Let's begin with an arginine. It sits on a helix of our target, a bacterial DUF4258 domain-containing protein, and offers a binder two kinds of chemistry: a positively charged tip and a long, greasy stem. Facing it was a helical minibinder of 66 residues. Every complex you'll meet was modeled, and every binding outcome is a prediction drawn from those models, with nothing measured.

The target: MDKNYGNVIWTNHVLQRLTERHISQADSWATWRNPDNSRYAASRSAWVYYRTIGGKKFEVVAKKNKQGQWVILSVWCKPVFKNKSKQSKSNSFWKLILNQLFW

The starting binder: SMTLQEQLEASFNADDALYIAQEAFEAAVDDDGEAARRVRRRLEQIERAILPEIHRLLDLLEDEQQ

Structure prediction before any mutation:
């Protein structure tokens, strides 16, 4: 994992989580660079970028630092399910979230 | 006493736990009633406490690097 991949800064925390959660750095960068949707999250003082790539929905949180450089603060990824149920199967949903946090 | 890097990692871990809690709540609750909005506001309050600390620590650690 490259701390300066794509001319943005990746914190050690994010790089570690990308490895632990098996999330592609390239897909995370693509989500920040060319998102499907974005919003400013006032509660985070940061931008949130969304993109679906290869059947997975990426969520990337990023902010500019004092030097005007973009810093990737958080990356999450979950599979996209075809049915419209807001409630995924309980164990399947929690397993996916735990895989994002734990090995 | 904790170093700046240790404080940052603790703050990131807290933010991770908050994300899980928010996702679990939204998976279990499918309404926009008063009780649900109240829980969402409290989770947002916690987020507003954590994220500025992460920003402050990142700025301080950046200043230590030349």
């Amino acid at each position: 994992m490259d701390k300066n991949y794509g001319n943005v800064i990746w914190t050690n925390h994010v790089l570690q989580r990308l490895t632990e959660r098996h999330i592609s750095q390239a897909d995370s960068w693509a989500t920040w660079r060319n998102p499907d949707n974005s919003r400013y999250a006032a509660s985070r003082s940061a931008w949130v970028y969304y993109r679906t790539i290869g059947g997975k929905k990426f969520e990337v949180v990023a902010k500019k630092n004092k030097q005007g450089q973009w810093v990737i603060l958080s990356v999450w990824c979950k599979p996209v399910f075809k049915n419209k149920s807001k409630q995924s199967k309980s164990n399947s949903f929690w397993k996916l979230i735990l895989n994002q946090l734990f090995w | 006493s904790m170093t700046l890097q240790e404080q940052l990692e603790a703050s990131f871990n807290a933010d991770d736990a908050l994300y899980i809690a928010q996702e679990a709540f939204e998976a279990a609750v499918d309404d926009d009633g008063e009780a649900a909005r109240r829980v969402r506001r409290r989770l947002e309050q916690i987020e507003r406490a954590i994220l500025p600390e992460i920003h402050r620590l990142l700025d301080l650690l950046e200043d230590e690097q030349q």

That arginine is R44. The binder's second helix ran past it and on toward target K63, N65 and K66, while the first helix faced target H13, R17, R21, W76 and K78. Each variant was built on the current lead, the best design up to that point, and compared with it.

## Variant 1: positions 19 and 30

Y19M/D30E was predicted to be harmful. Binder Y19, on the first helix, had rested against target W76, whereas D30 sat in a loop without a steady partner. Methionine lacks tyrosine's ring, which may have mattered, but the mutations came together and the variant could not be placed reliably. We stayed with the starting design.

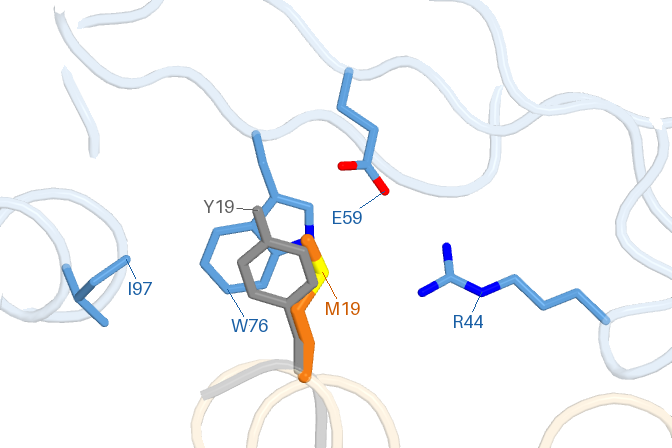
Y19M overlaid on the earlier pose near R44, E59, W76 and I97, with the old side chain gray, the new one orange and target residues blue. Only one of the repeated predictions is pictured each time, with dashes for its possible hydrogen bonds; the text follows the consensus of the predictions, so the two can differ.

## Variant 2: position 62

For E62K, the prediction was harmful. Near the end of the binder's second helix, E62 had hydrogen-bonded to target N65. Lysine cannot accept a hydrogen bond and would bring positive charge near target K66. That is only a plausible explanation, since the variant's position on the target was uncertain.

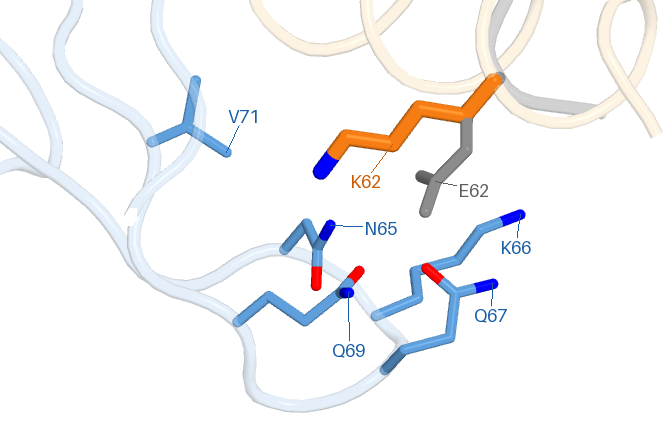
E62K overlaid on the earlier pose, beside target N65, K66 and Q67.

## Variant 3: positions 19 and 47

Together, Y19E/E47I were predicted to be harmful. Binder E47, on the second helix, had formed a hydrogen bond with target S43 and a salt bridge with R44. Isoleucine can make neither, and glutamate at 19 removed the ring that had met target W76. With no trustworthy docking, we cannot divide the blame.

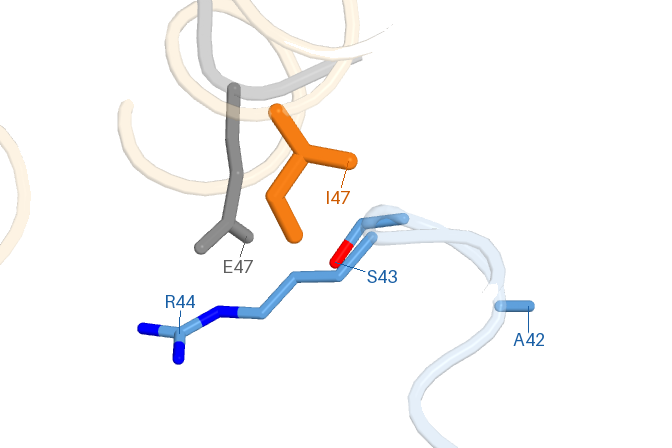
E47I overlaid on the earlier pose, with target A42, S43 and R44.

## Variant 4: position 9

E9L came out as harmful in the prediction. Binder E9, early in the first helix, had only grazed target H13, Q16 and R17. An acid probably suits that polar, positive neighborhood better than leucine does, though the model left the leucine's contacts unresolved.

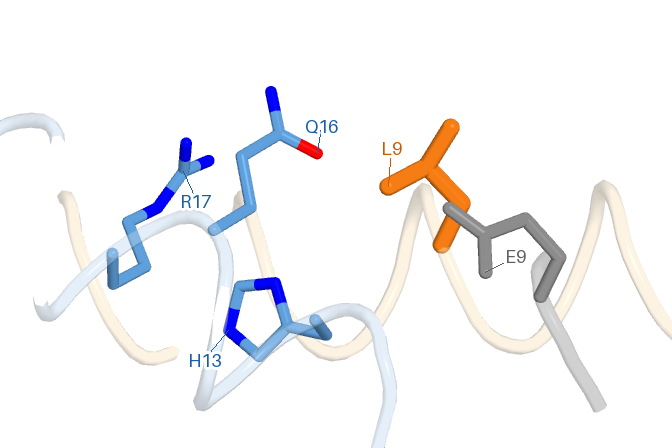
E9L beside target H13, Q16 and R17.

## Variant 5: positions 22 and 23

The pair Q22T/E23G was predicted to be harmful. Binder Q22 had just brushed target R44, and E23 had formed a salt bridge with K78. Glycine removes that charge, and both replacements are poorer helix formers. Either effect could explain a variant that found no dependable seat on the target.

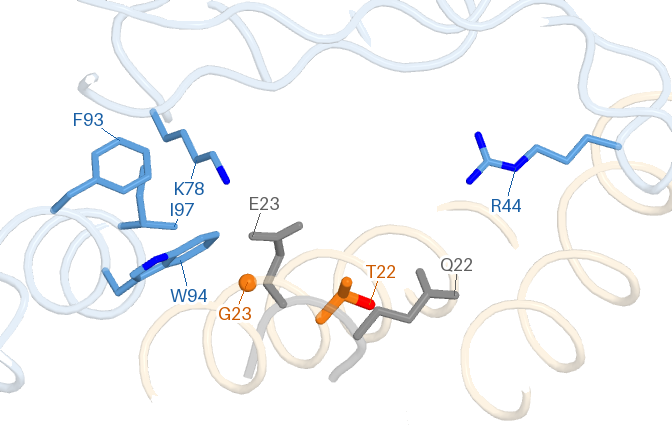
Q22T/E23G with target R44, K78, F93, W94 and I97.

## Variant 6: position 47

Modeling marked E47F as harmful. Phenylalanine could in principle lie along the stem of target R44, but it cannot reproduce glutamate's salt bridge there or its hydrogen bond to S43. The binding arrangement was uncertain, so apparently a bare ring was not enough in this design.

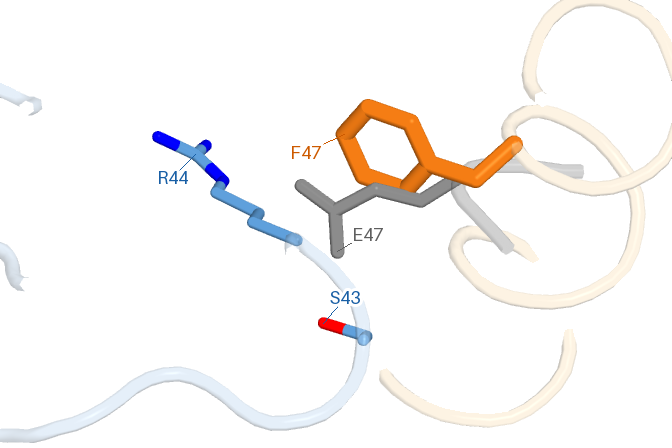
E47F overlaid on the earlier pose, facing target S43 and R44.

## Variant 7: position 16

D16T was predicted to be harmful. Look at what this first-helix aspartate had been doing: it paired with target R17 and R21 while touching W76 and L101. Neutral threonine cannot balance those arginines, a likely reason the variant lacked a convincing placement.

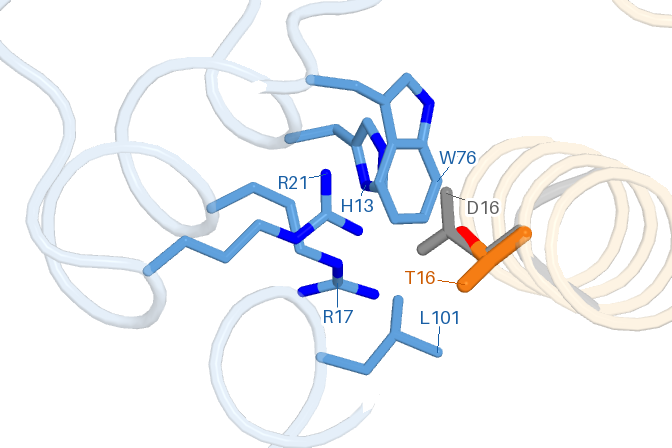
D16T overlaid on the earlier pose, among target H13, R17, R21, W76 and L101.

## Variant 8: position 47

With E47L, the predicted effect was harmful. Leucine is comfortable in a helix, so I would suspect the loss of glutamate's polar bonds to target S43 and R44. As with isoleucine and phenylalanine, no reliable complex emerged to confirm that.

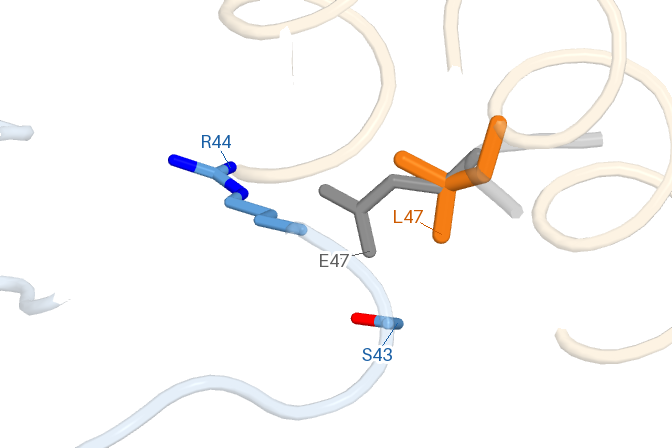
E47L overlaid on the earlier pose, next to target S43 and R44.

## Variant 9: position 55

H55A was predicted to be harmful to binding. From the second helix, the binder's histidine had hydrogen-bonded to the backbone of target R44 and leaned against K63. Alanine's methyl group is short and nonpolar, so it presumably gave up both roles, although its own contacts could not be established.

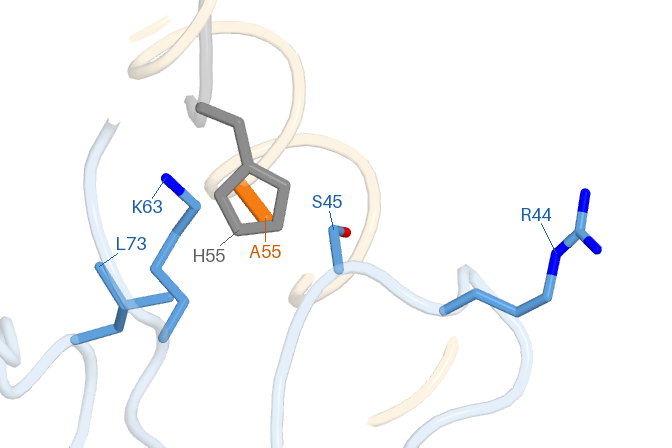
H55A with target R44, S45, K63 and L73.

## Variant 10: positions 12 and 23

The models rated F12R/E23A as harmful. On the binder's first helix, F12 had lain against target H13, and E23 had paired with K78. The variant added positive charge near an already basic patch and removed an acid. Its docking was doubtful, and neither mutation can be singled out.

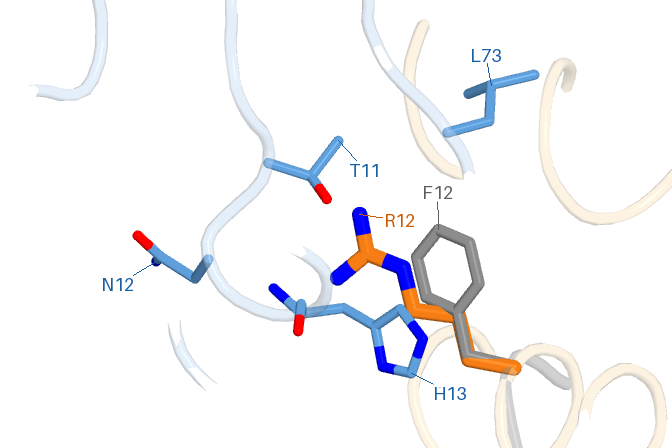
F12R overlaid on the earlier pose, near target T11, N12, H13 and L73.

## Variant 11: positions 30 and 62

D30R/E62L was predicted to be harmful, leaving the starting design as the current lead. The binder's loop residue D30 had no lasting target contact to lose, while leucine at 62 could not keep the hydrogen bond to target N65. That echoes E62K, but with an uncertain placement and a charge reversal alongside it, the cause stayed open.

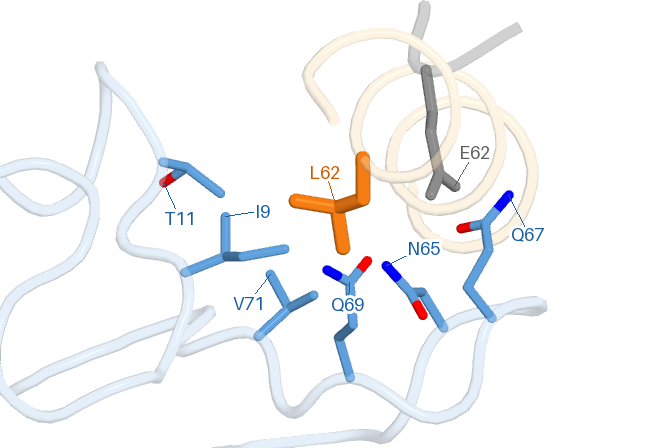
E62L overlaid on the earlier pose, near target T11, N65, Q67 and V71.

## Variant 12: position 43

L43F was predicted to be very helpful, and it became the current lead. Here we mean the binder's position 43, on its second helix. Neither leucine nor phenylalanine made a steady contact with the target, so the contacts don't explain this large gain. Perhaps the bigger ring steadied the binder's own fold, but that is conjecture.

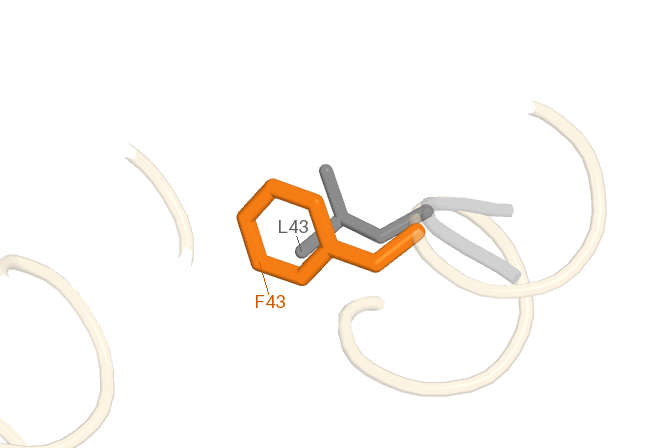
L43F, with no target residue close enough to be drawn.

## Variant 13: positions 19 and 47

Against the new lead, Y19R/E47K was predicted to be very harmful. The binder gave up its ring against target W76 and its acid against R44, gaining a positive charge at each place. Repulsion from this basic surface is a reasonable inference, though no credible complex was found and the mutations were not separated.

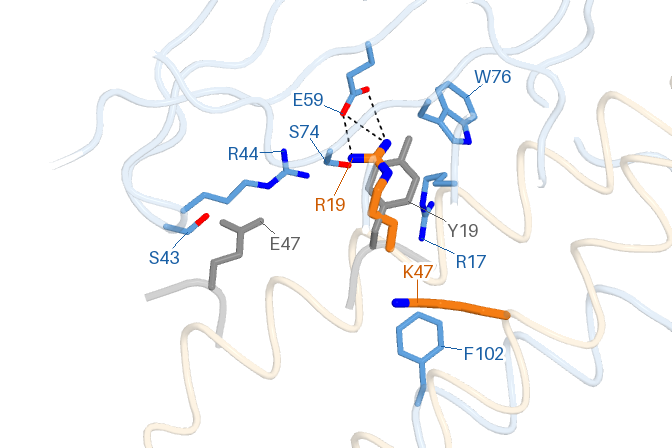
Y19R/E47K with target R17, S43, R44, E59 and W76.

## Variant 14: position 22

For Q22V, the prediction was strongly harmful. Binder Q22 had only skimmed target R44, hardly enough to explain so large a loss, and the variant could not be positioned with confidence. Valine, like the threonine tried earlier, branches close to the backbone and may have unsettled the first helix.

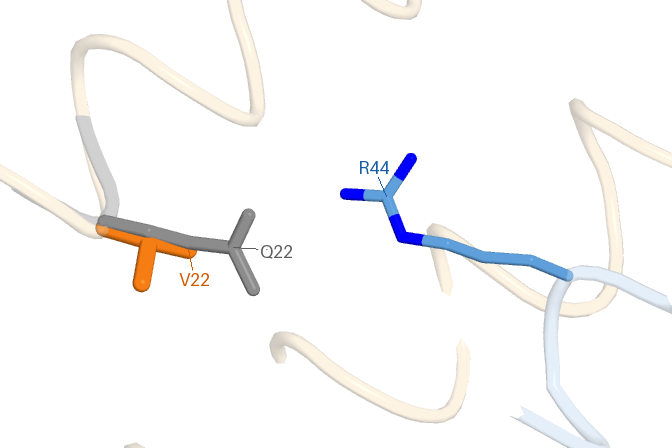
Q22V overlaid on the earlier pose, near target R44.

## Variant 15: positions 47 and 51

E47Y/L51D was predicted to be helpful, so both mutations joined L43F in the current lead. Binder Y47 still lay against target S43 and R44, but without glutamate's polar bonds. One helical turn along, D51 kept leucine's contact with R44 and added a salt bridge, while binder E44 gained a hydrogen bond to S43.

In effect, the polar jobs moved to the neighbors. That might explain why a ring was accepted here when E47F was harmful, but tyrosine's hydroxyl and the L43F background also differed. Neither mutation earns the credit alone.

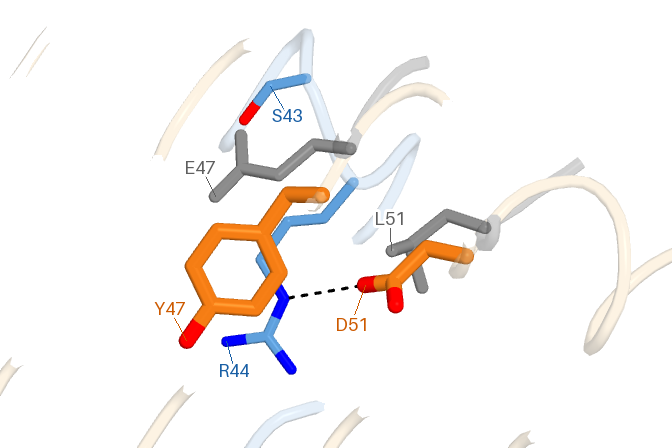
E47Y/L51D beside target S43 and R44.

## Variant 16: position 51

D51W was predicted to be helpful and was carried forward. Tryptophan gave up the salt bridge to target R44, yet stayed against that arginine and reached V61 and L73 on the target's strands. Covering this hydrophobic patch, which neither leucine nor aspartate had contacted, probably outweighed the lost charge.

The rest of the interface shifted too. Binder E9 gained a salt bridge to target R17, and H55 a hydrogen bond to K63. Meanwhile binder F12 left target T11, D15 lost a salt bridge to R44, and D16 lost a hydrogen bond to H13.

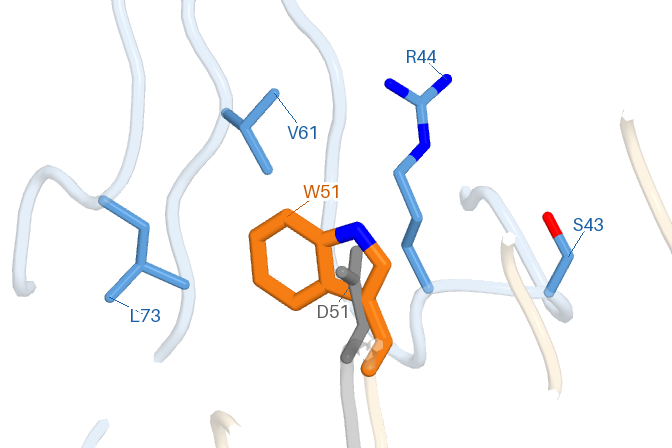
D51W with target S43, R44, V61 and L73.

## What the target asks for

The best design overall carried L43F/E47Y/L51W. It was predicted to bind far better than the start, and its interface was modeled with confidence.

Its sequence: SMTLQEQLEASFNADDALYIAQEAFEAAVDDDGEAARRVRRRFEQIYRAIWPEIHRLLDLLEDEQQ

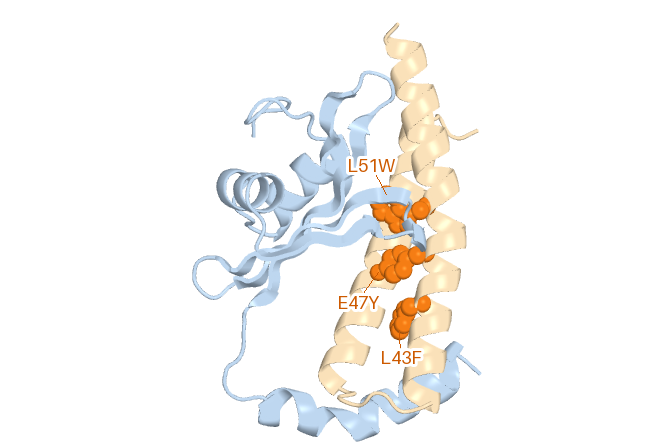
The whole final complex, with the target pale blue, the binder pale orange and side chains that differ from the start as orange spheres.

So what should you take home? Around target R44, the predictions favor a large aromatic at binder position 51, reaching V61 and L73. Tyrosine at 47 fit beside it, with binder E44 hydrogen-bonding to target S43. They also favor histidine at 55, which bonded to the backbone of target R44 and S45 and to K63, and phenylalanine at 43, for reasons the interface did not reveal.

Elsewhere, the predictions favor acids facing the target's positive charges: binder D16 for R17 and R21, and E9 for R17. Binder E62 was worth keeping beside target N65. The final model also paired binder E23, D59 and D63 with target K78, K63 and K66, respectively, although E23 sat near the like charge of target E59. Binder F12 lay against target H13, and Y19 against W76 while hydrogen-bonding to E59. Those rings and E23 were only changed in pairs, and D59 and D63 never, so their individual worth is less certain.

Finally, the predictions argue against adding positive charge at this interface, trimming binder H55, neutralizing E9 or D16, putting a β-branched residue at 22, or making 47 purely hydrophobic with nothing to take over its polar bonds.